# A nanobody against a phage replisome organizer protein

Our target is a phage replisome organizer protein from Lactococcus lactis subsp. cremoris, possibly just one domain of it: MEKEKKTETEELFSNYFSIFTNLSKKNLSRRAMALQVFITLSYEQKERSVIGANNYVEYYKSKNPGDNEAKFSINAYEFLSNMMFEEYQQKVKVKKETLGGLI

Our starting binder is a nanobody (VHH) of 116 residues: QVQLQESGGGLVQAGGSLRLSCAASGNVTSNDDMGWYRQAPGKEREFVAGISVDGTVYADSVKGRFTISRDNAKNTVYLQMNSLKPEDTAVYYCAAIKVDTDERYWGQGTQVTVSS

Predicted structure:
Amino acid sequence: MEKEKKTETEELFSNYFSIFTNLSKKNLSRRAMALQVFITLSYEQKERSVIGANNYVEYYKSKNPGDNEAKFSINAYEFLSNMMFEEYQQKVKVKKETLGGLI
Amino acid sequence: QVQLQESGGGLVQAGGSLRLSCAASGNVTSNDDMGWYRQAPGKEREFVAGISVDGTVYADSVKGRFTISRDNAKNTVYLQMNSLKPEDTAVYYCAAIKVDTDERYWGQGTQVTVSS
């Protein structure tokens, strides 16, 4: 395992996890558990998890604007461990925020 | 460790009302969050309403029609559903969320069917 350089796995996980911590600070305590699942995913699944996380967060915010702290959102660990990112591969209602191009 | 039992589902005409109940047992306290989620066939499970020590939260699609409440003495959460629409048809799941760990526990669900 290469630790001196940021691996593609580390970069994908950093992106994945930051999406959830930006949604809700509750996810900060979930880093180790989420990473443990993330490293078991195939490369394609890792990429799909980042796509799914972005789509889920935009979906959740659009549907639940009154949940300011996103207390009732799915956390970063559950989203991976239940393979929920596969349900969020389709483009959802994207208003003005994008991930700098096509995802 | 935590068990949730939903009740109160059924068949109702559009415009009608139903009241769901969720009795919690085990290690759930009045400080923990409780909520309702729903899942229609072929769709992802979505949040409906939640209750915490800080108050209540509703999904936009149900705001003004549904009311969540909690009886701490009975360790039971309720969902009053008014002005029901066919698009409210789903299995409704109760969840308990441990505040300190964010562990989530689910009930088995109760079917709500709204006919047009």

Let's look at the site. The target offers helical residues, including K26, R30, Y59, K63, Y77 and E78, and loop residues, including N64 to D67 and K71 to N75. The nanobody meets them with all three CDRs and part of its framework. Numbering runs sequentially along each chain, without an antibody scheme.

Every structure and outcome here is computed, with no affinity measurement behind it. Each candidate makes one substitution in the best binder so far, which we call the reference.

## 1. G50H

The predicted verdict on G50H is greatly reduced binding. The binder's G50, in CDR2, only grazes the target's F72, and with histidine there the complex cannot be placed reliably. Glycine has no side chain, so a plausible reading is that the ring has no room. We keep the starting design.

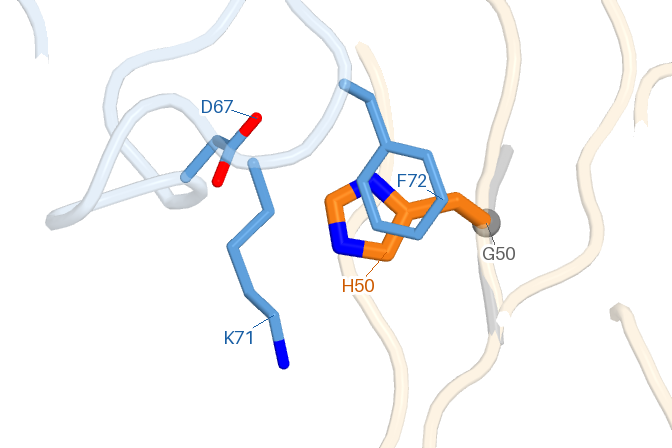
G50H laid onto the reference pose near target D67, K71 and F72, with the old side chain gray, the new one orange and target residues blue. In every panel, a dashed line is a polar contact in that particular model; the text counts only contacts that most of the models share.

## 2. E103N

Assuming the binder acquires E103N, the complex is expected to be more stable. In CDR3, E103 hardly reaches the target's R30, whereas asparagine hydrogen-bonds to it. You might expect glutamate to be the natural partner for arginine, but the shorter side chain seems better placed. This candidate becomes the reference.

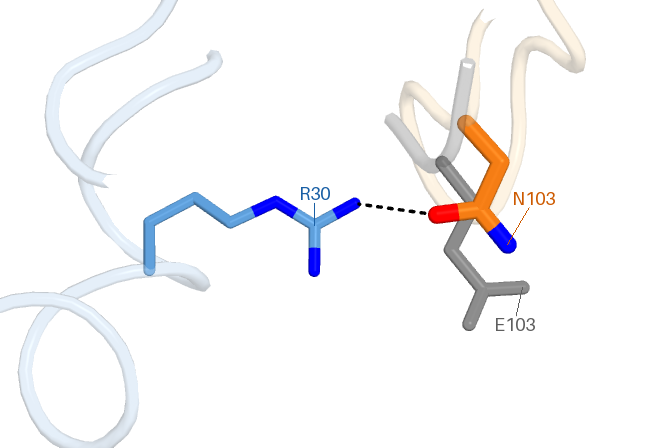
E103N with target R30.

## 3. D102E

The D102E variant is predicted to keep roughly the same affinity. The binder's D102, also in CDR3, lies against the target's K26, forms a salt bridge with it and hydrogen-bonds to N75. Glutamate, one carbon longer, retains only the packing against K26. The contacts don't explain why those losses cost so little. With nothing gained, D102 stays.

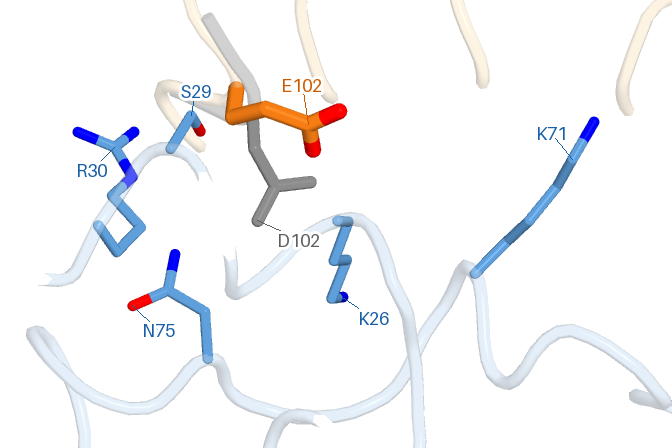
D102E among target K26, S29, R30, K71 and N75.

## 4. G50R

Once G50R is introduced, we have a much weaker binder in the prediction. Glycine's light touch on the target's F72 gives way to a complex with no dependable arrangement. Arginine is flexible where histidine is a rigid ring, yet it fares just as badly, which again suggests a shortage of space. The reference stands.

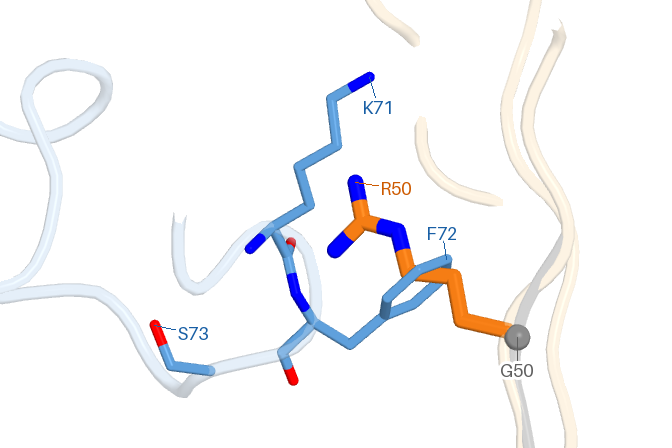
G50R superimposed on the reference pose, with target K71, F72 and S73.

## 5. I97D

For I97D, the computed verdict is sharply reduced binding. The binder's I97, in CDR3, rests against the target's F72, and the aspartate variant finds no convincing binding mode. Presumably we have removed a hydrophobic contact and put a charge, which prefers water, beside an aromatic ring. We keep isoleucine.

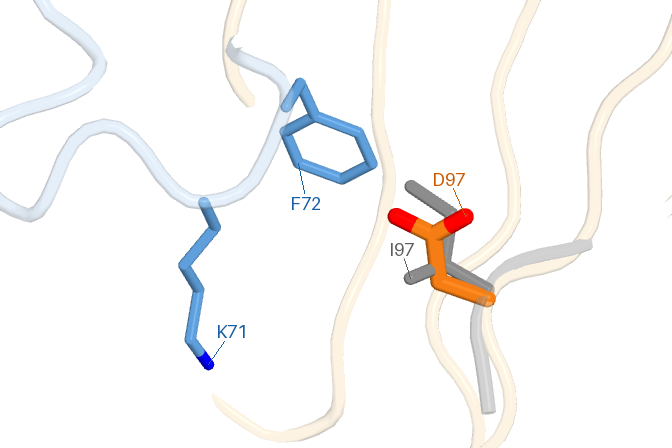
I97D laid onto the reference pose beside target K71 and F72.

## 6. I97W

If the binder acquires I97W, the modelled complex is far less stable. Isoleucine's contact with the target's F72 is again replaced by an unresolved pose. Tryptophan is hydrophobic too, so greasiness alone is evidently not enough. Together with aspartate, this suggests that the position needs both nonpolar character and a compact shape. I97 remains.

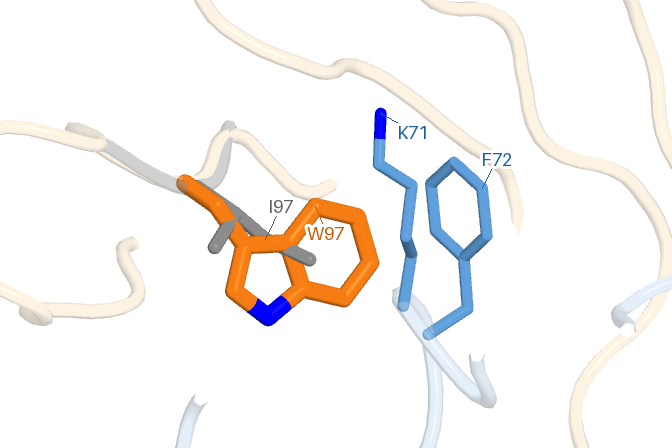
I97W superimposed on the reference pose, with target K71 and F72.

## 7. D33K

The D33K variant gains predicted affinity. In CDR1, D33 sits against the target's F72. Lysine preserves that contact and adds a hydrogen bond to the backbone of K71, though it brings its positive charge near the target's K26. Elsewhere, the binder's R104 gains a backbone hydrogen bond with the target's E78, while the binder's F47 loses touch with N64.

Lysine seems to do two jobs, with its carbon chain against the ring and its amino group donating to the backbone. We adopt this as the reference.

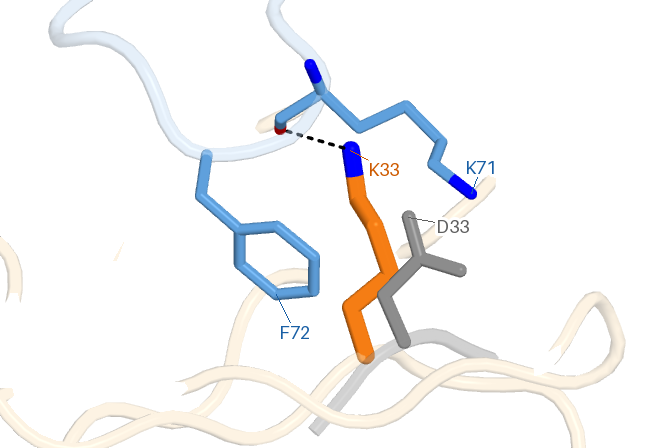
D33K with target K71 and F72.

## 8. S52I

With S52I introduced, the binder is expected to be neither tighter nor weaker. In the current reference, S52 of CDR2 only brushes the target's K71 and F72. Isoleucine makes fuller contact with both, but the backbone hydrogen bond between binder R104 and target E78 disappears. The gain and loss may offset each other. Serine stays.

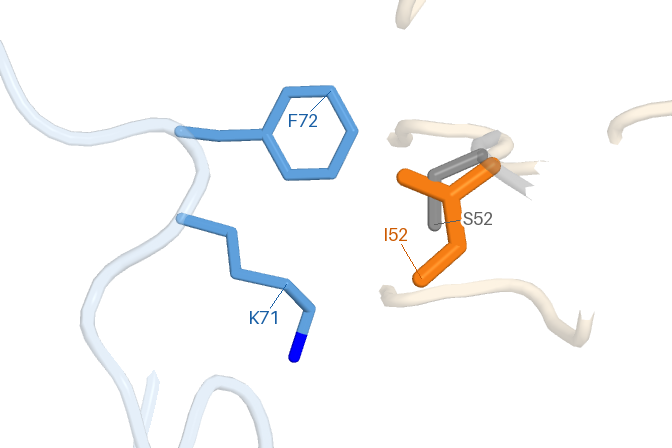
S52I beside target K71 and F72.

## 9. N103Y

The prediction for N103Y is greatly reduced binding. Asparagine's hydrogen bond to the target's R30 goes, and tyrosine finds no lasting partner. The binder also moves on the target, losing the hydrogen bond from its E46 to Y59 and the backbone bond between its R104 and E78. A large ring probably cannot fit where the short polar group does. We keep N103.

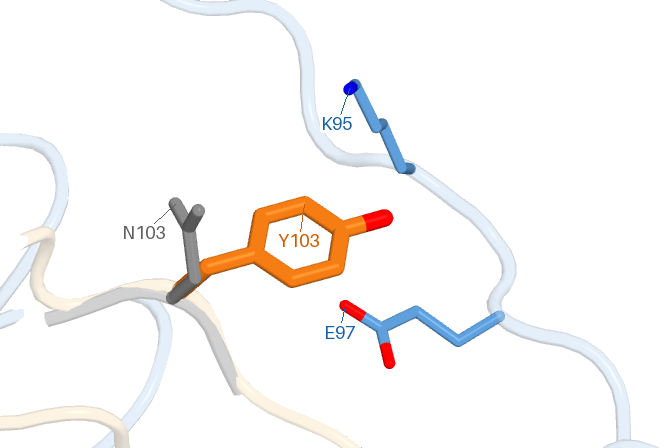
N103Y with target K95 and E97, the old binder laid onto the new pose.

## 10. K33Q

Should the binder acquire K33Q, the complex is predicted to be less stable. Glutamine still lies against the target's F72 and removes the positive charge near K26, but it loses the hydrogen bond to the K71 backbone. Aspartate lacks that bond too, so we can infer that lysine's reach is worth more than any repulsion costs. K33 stays.

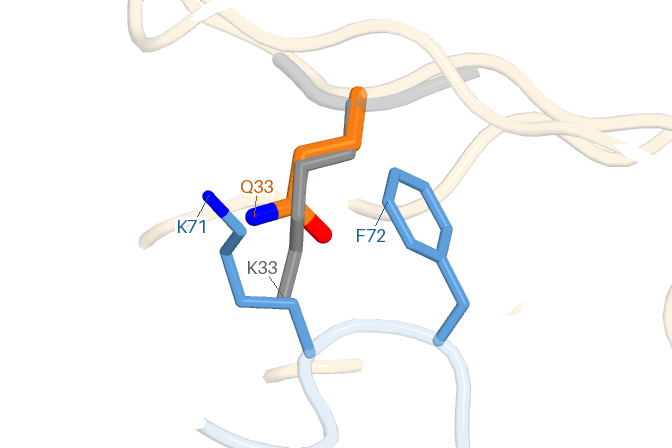
K33Q with target K71 and F72.

## 11. R104L

The R104L variant loses a great deal of computed affinity. The binder's R104, in CDR3, is a busy residue. Although close to the target's positive K26, it hydrogen-bonds to the S73 backbone, nestles against I74 and E78, and holds E78 through a salt bridge and a backbone hydrogen bond. With leucine, no trustworthy pose emerges, probably because a nonpolar side chain can supply neither the charge nor the hydrogen-bond donors. We retain arginine.

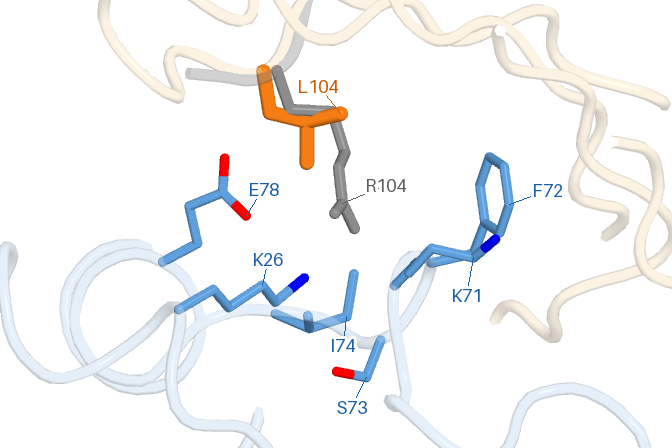
R104L laid onto the reference pose among target K26, K71, F72, S73, I74 and E78.

## 12. R104H

Once R104H is in place, the nanobody is predicted to be a far weaker binder. Arginine's network with the target's S73, I74 and E78 again gives way to an uncertain complex. Histidine can form hydrogen bonds, but it is shorter and mostly neutral. The position appears to need length and positive charge, so R104 stays.

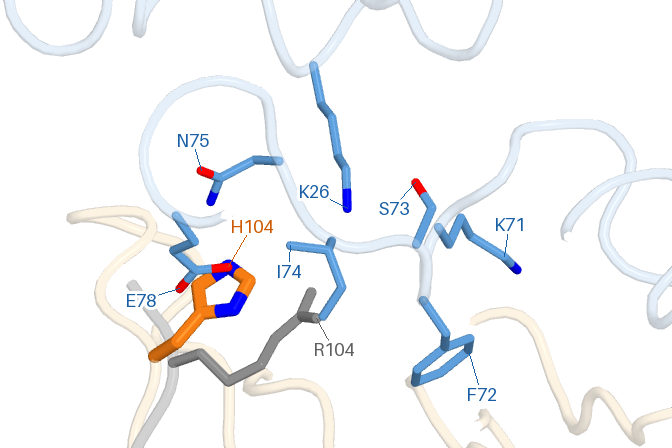
R104H superimposed on the reference pose, with target K26, K71, F72, S73, I74, N75 and E78.

## 13. I51L

The modelled verdict on I51L is essentially unchanged binding. At this CDR2 position, isoleucine and leucine alike only skim the target's F72. The binder's D54 also comes near the target's E69, another negative charge, with no evident penalty. A conservative swap at a marginal contact seems to change little, and we keep I51.

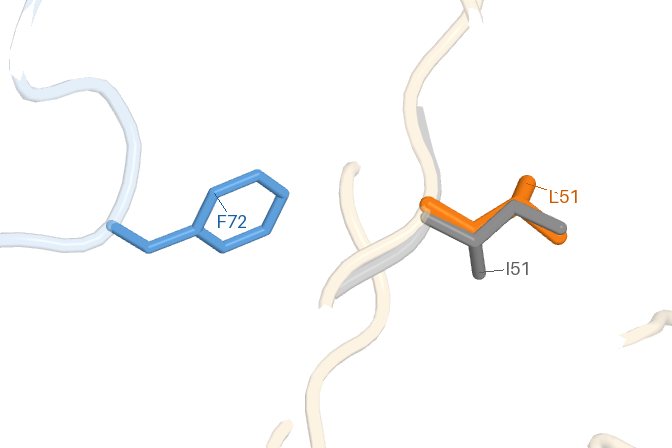
I51L with target F72.

## 14. N103D

Assuming the binder takes on N103D, the complex is expected to be about as stable as before. The hydrogen bond to the target's R30 becomes a salt bridge. The binder's F47 regains contact with N64 and its W106 hydrogen-bonds to E78, while its R104 loses the backbone bond with E78.

Notice that asparagine and aspartate, which are similar in size, both engage R30, while glutamate and tyrosine fail to hold it. Size seems to matter more than charge. N103 stays.

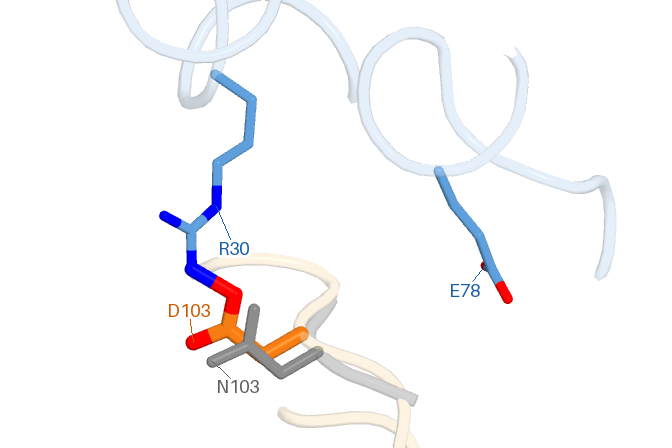
N103D with target R30 and E78.

## 15. K98P

The K98P variant is computed to gain affinity. Neither lysine nor proline at this CDR3 position makes a persistent contact with the target. The change shows up along the loop, where the binder's N103 now hydrogen-bonds to the target's N75 and rests against Y77. Proline restricts the backbone, so it may hold CDR3 in a shape that suits the site. This is our new reference.

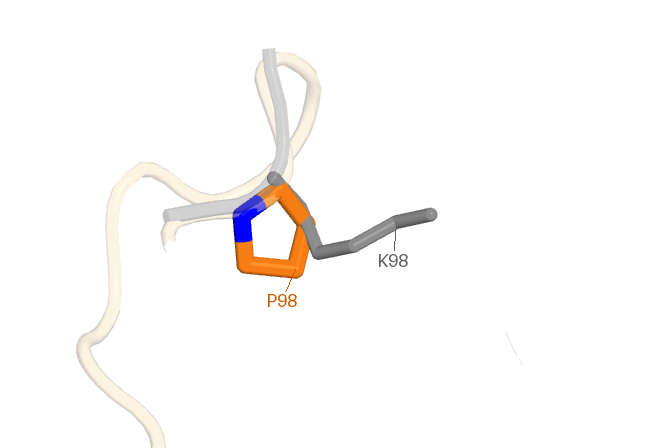
K98P, with no target residue close enough to be drawn.

## 16. G50E

Once G50E is introduced, we get a much weaker predicted binder. Glycine's faint contact with the target's F72 is again exchanged for a complex that cannot be reliably placed. A ring, a positive side chain and now a negative one all fare alike, which points to crowding rather than charge. G50 stays.

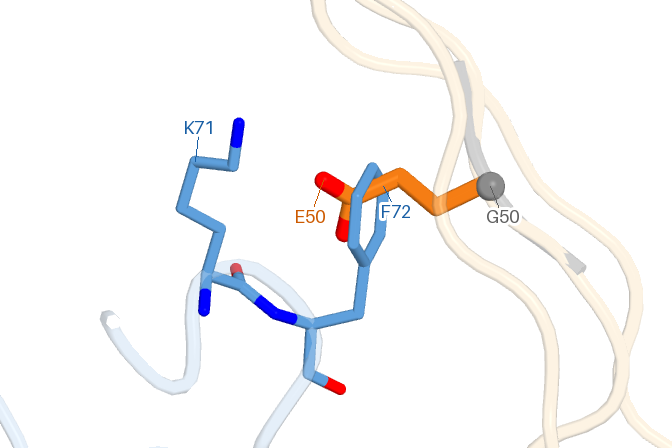
G50E laid onto the reference pose beside target K71 and F72.

## What this target wants from a binder

The best design carries D33K, K98P and E103N. It is predicted to bind far better than the start, and its interface is modelled with confidence.

Here is its sequence: QVQLQESGGGLVQAGGSLRLSCAASGNVTSNDKMGWYRQAPGKEREFVAGISVDGTVYADSVKGRFTISRDNAKNTVYLQMNSLKPEDTAVYYCAAIPVDTDNRYWGQGTQVTVSS

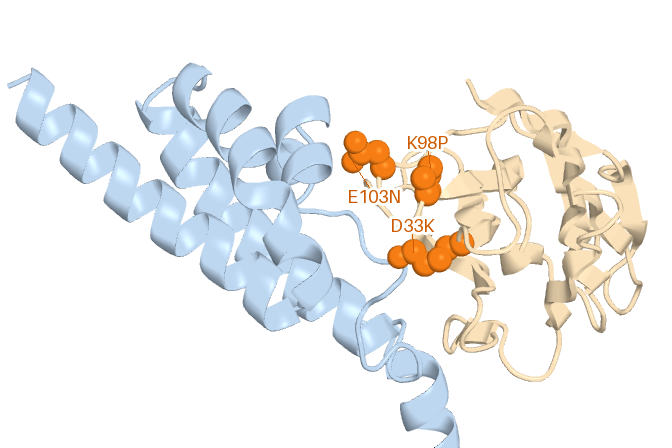
The whole final complex, with the target pale blue, the binder pale orange and the side chains that differ from the start as orange spheres.

The predictions favor a close fit around the target's F72. The binder surrounds that ring with K33, F47, V57 and I97, while its Y37 hydrogen-bonds to the F72 backbone. Position 97 does best with a compact hydrophobic side chain, position 33 with a lysine that reaches the K71 backbone, and position 50 with glycine, although no small alternative is tested there.

In CDR3, they favor arginine at 104, engaging the target's E78 and the backbone of F72 and S73. Position 103 wants a short polar side chain facing R30, and proline at 98 seems to help by shaping the loop. The binder's T101, D102, E46 and D60 add polar links to the target's R30, K26, Y59 and K63, respectively, though of these only D102 is varied.

There is some latitude at binder positions 51, 52 and 102, where the substitutions tried make little predicted difference. What the predictions disfavor is bulk at 50, 97 or 103, an acid at 97, and giving up the long, positive side chains at 33 and 104.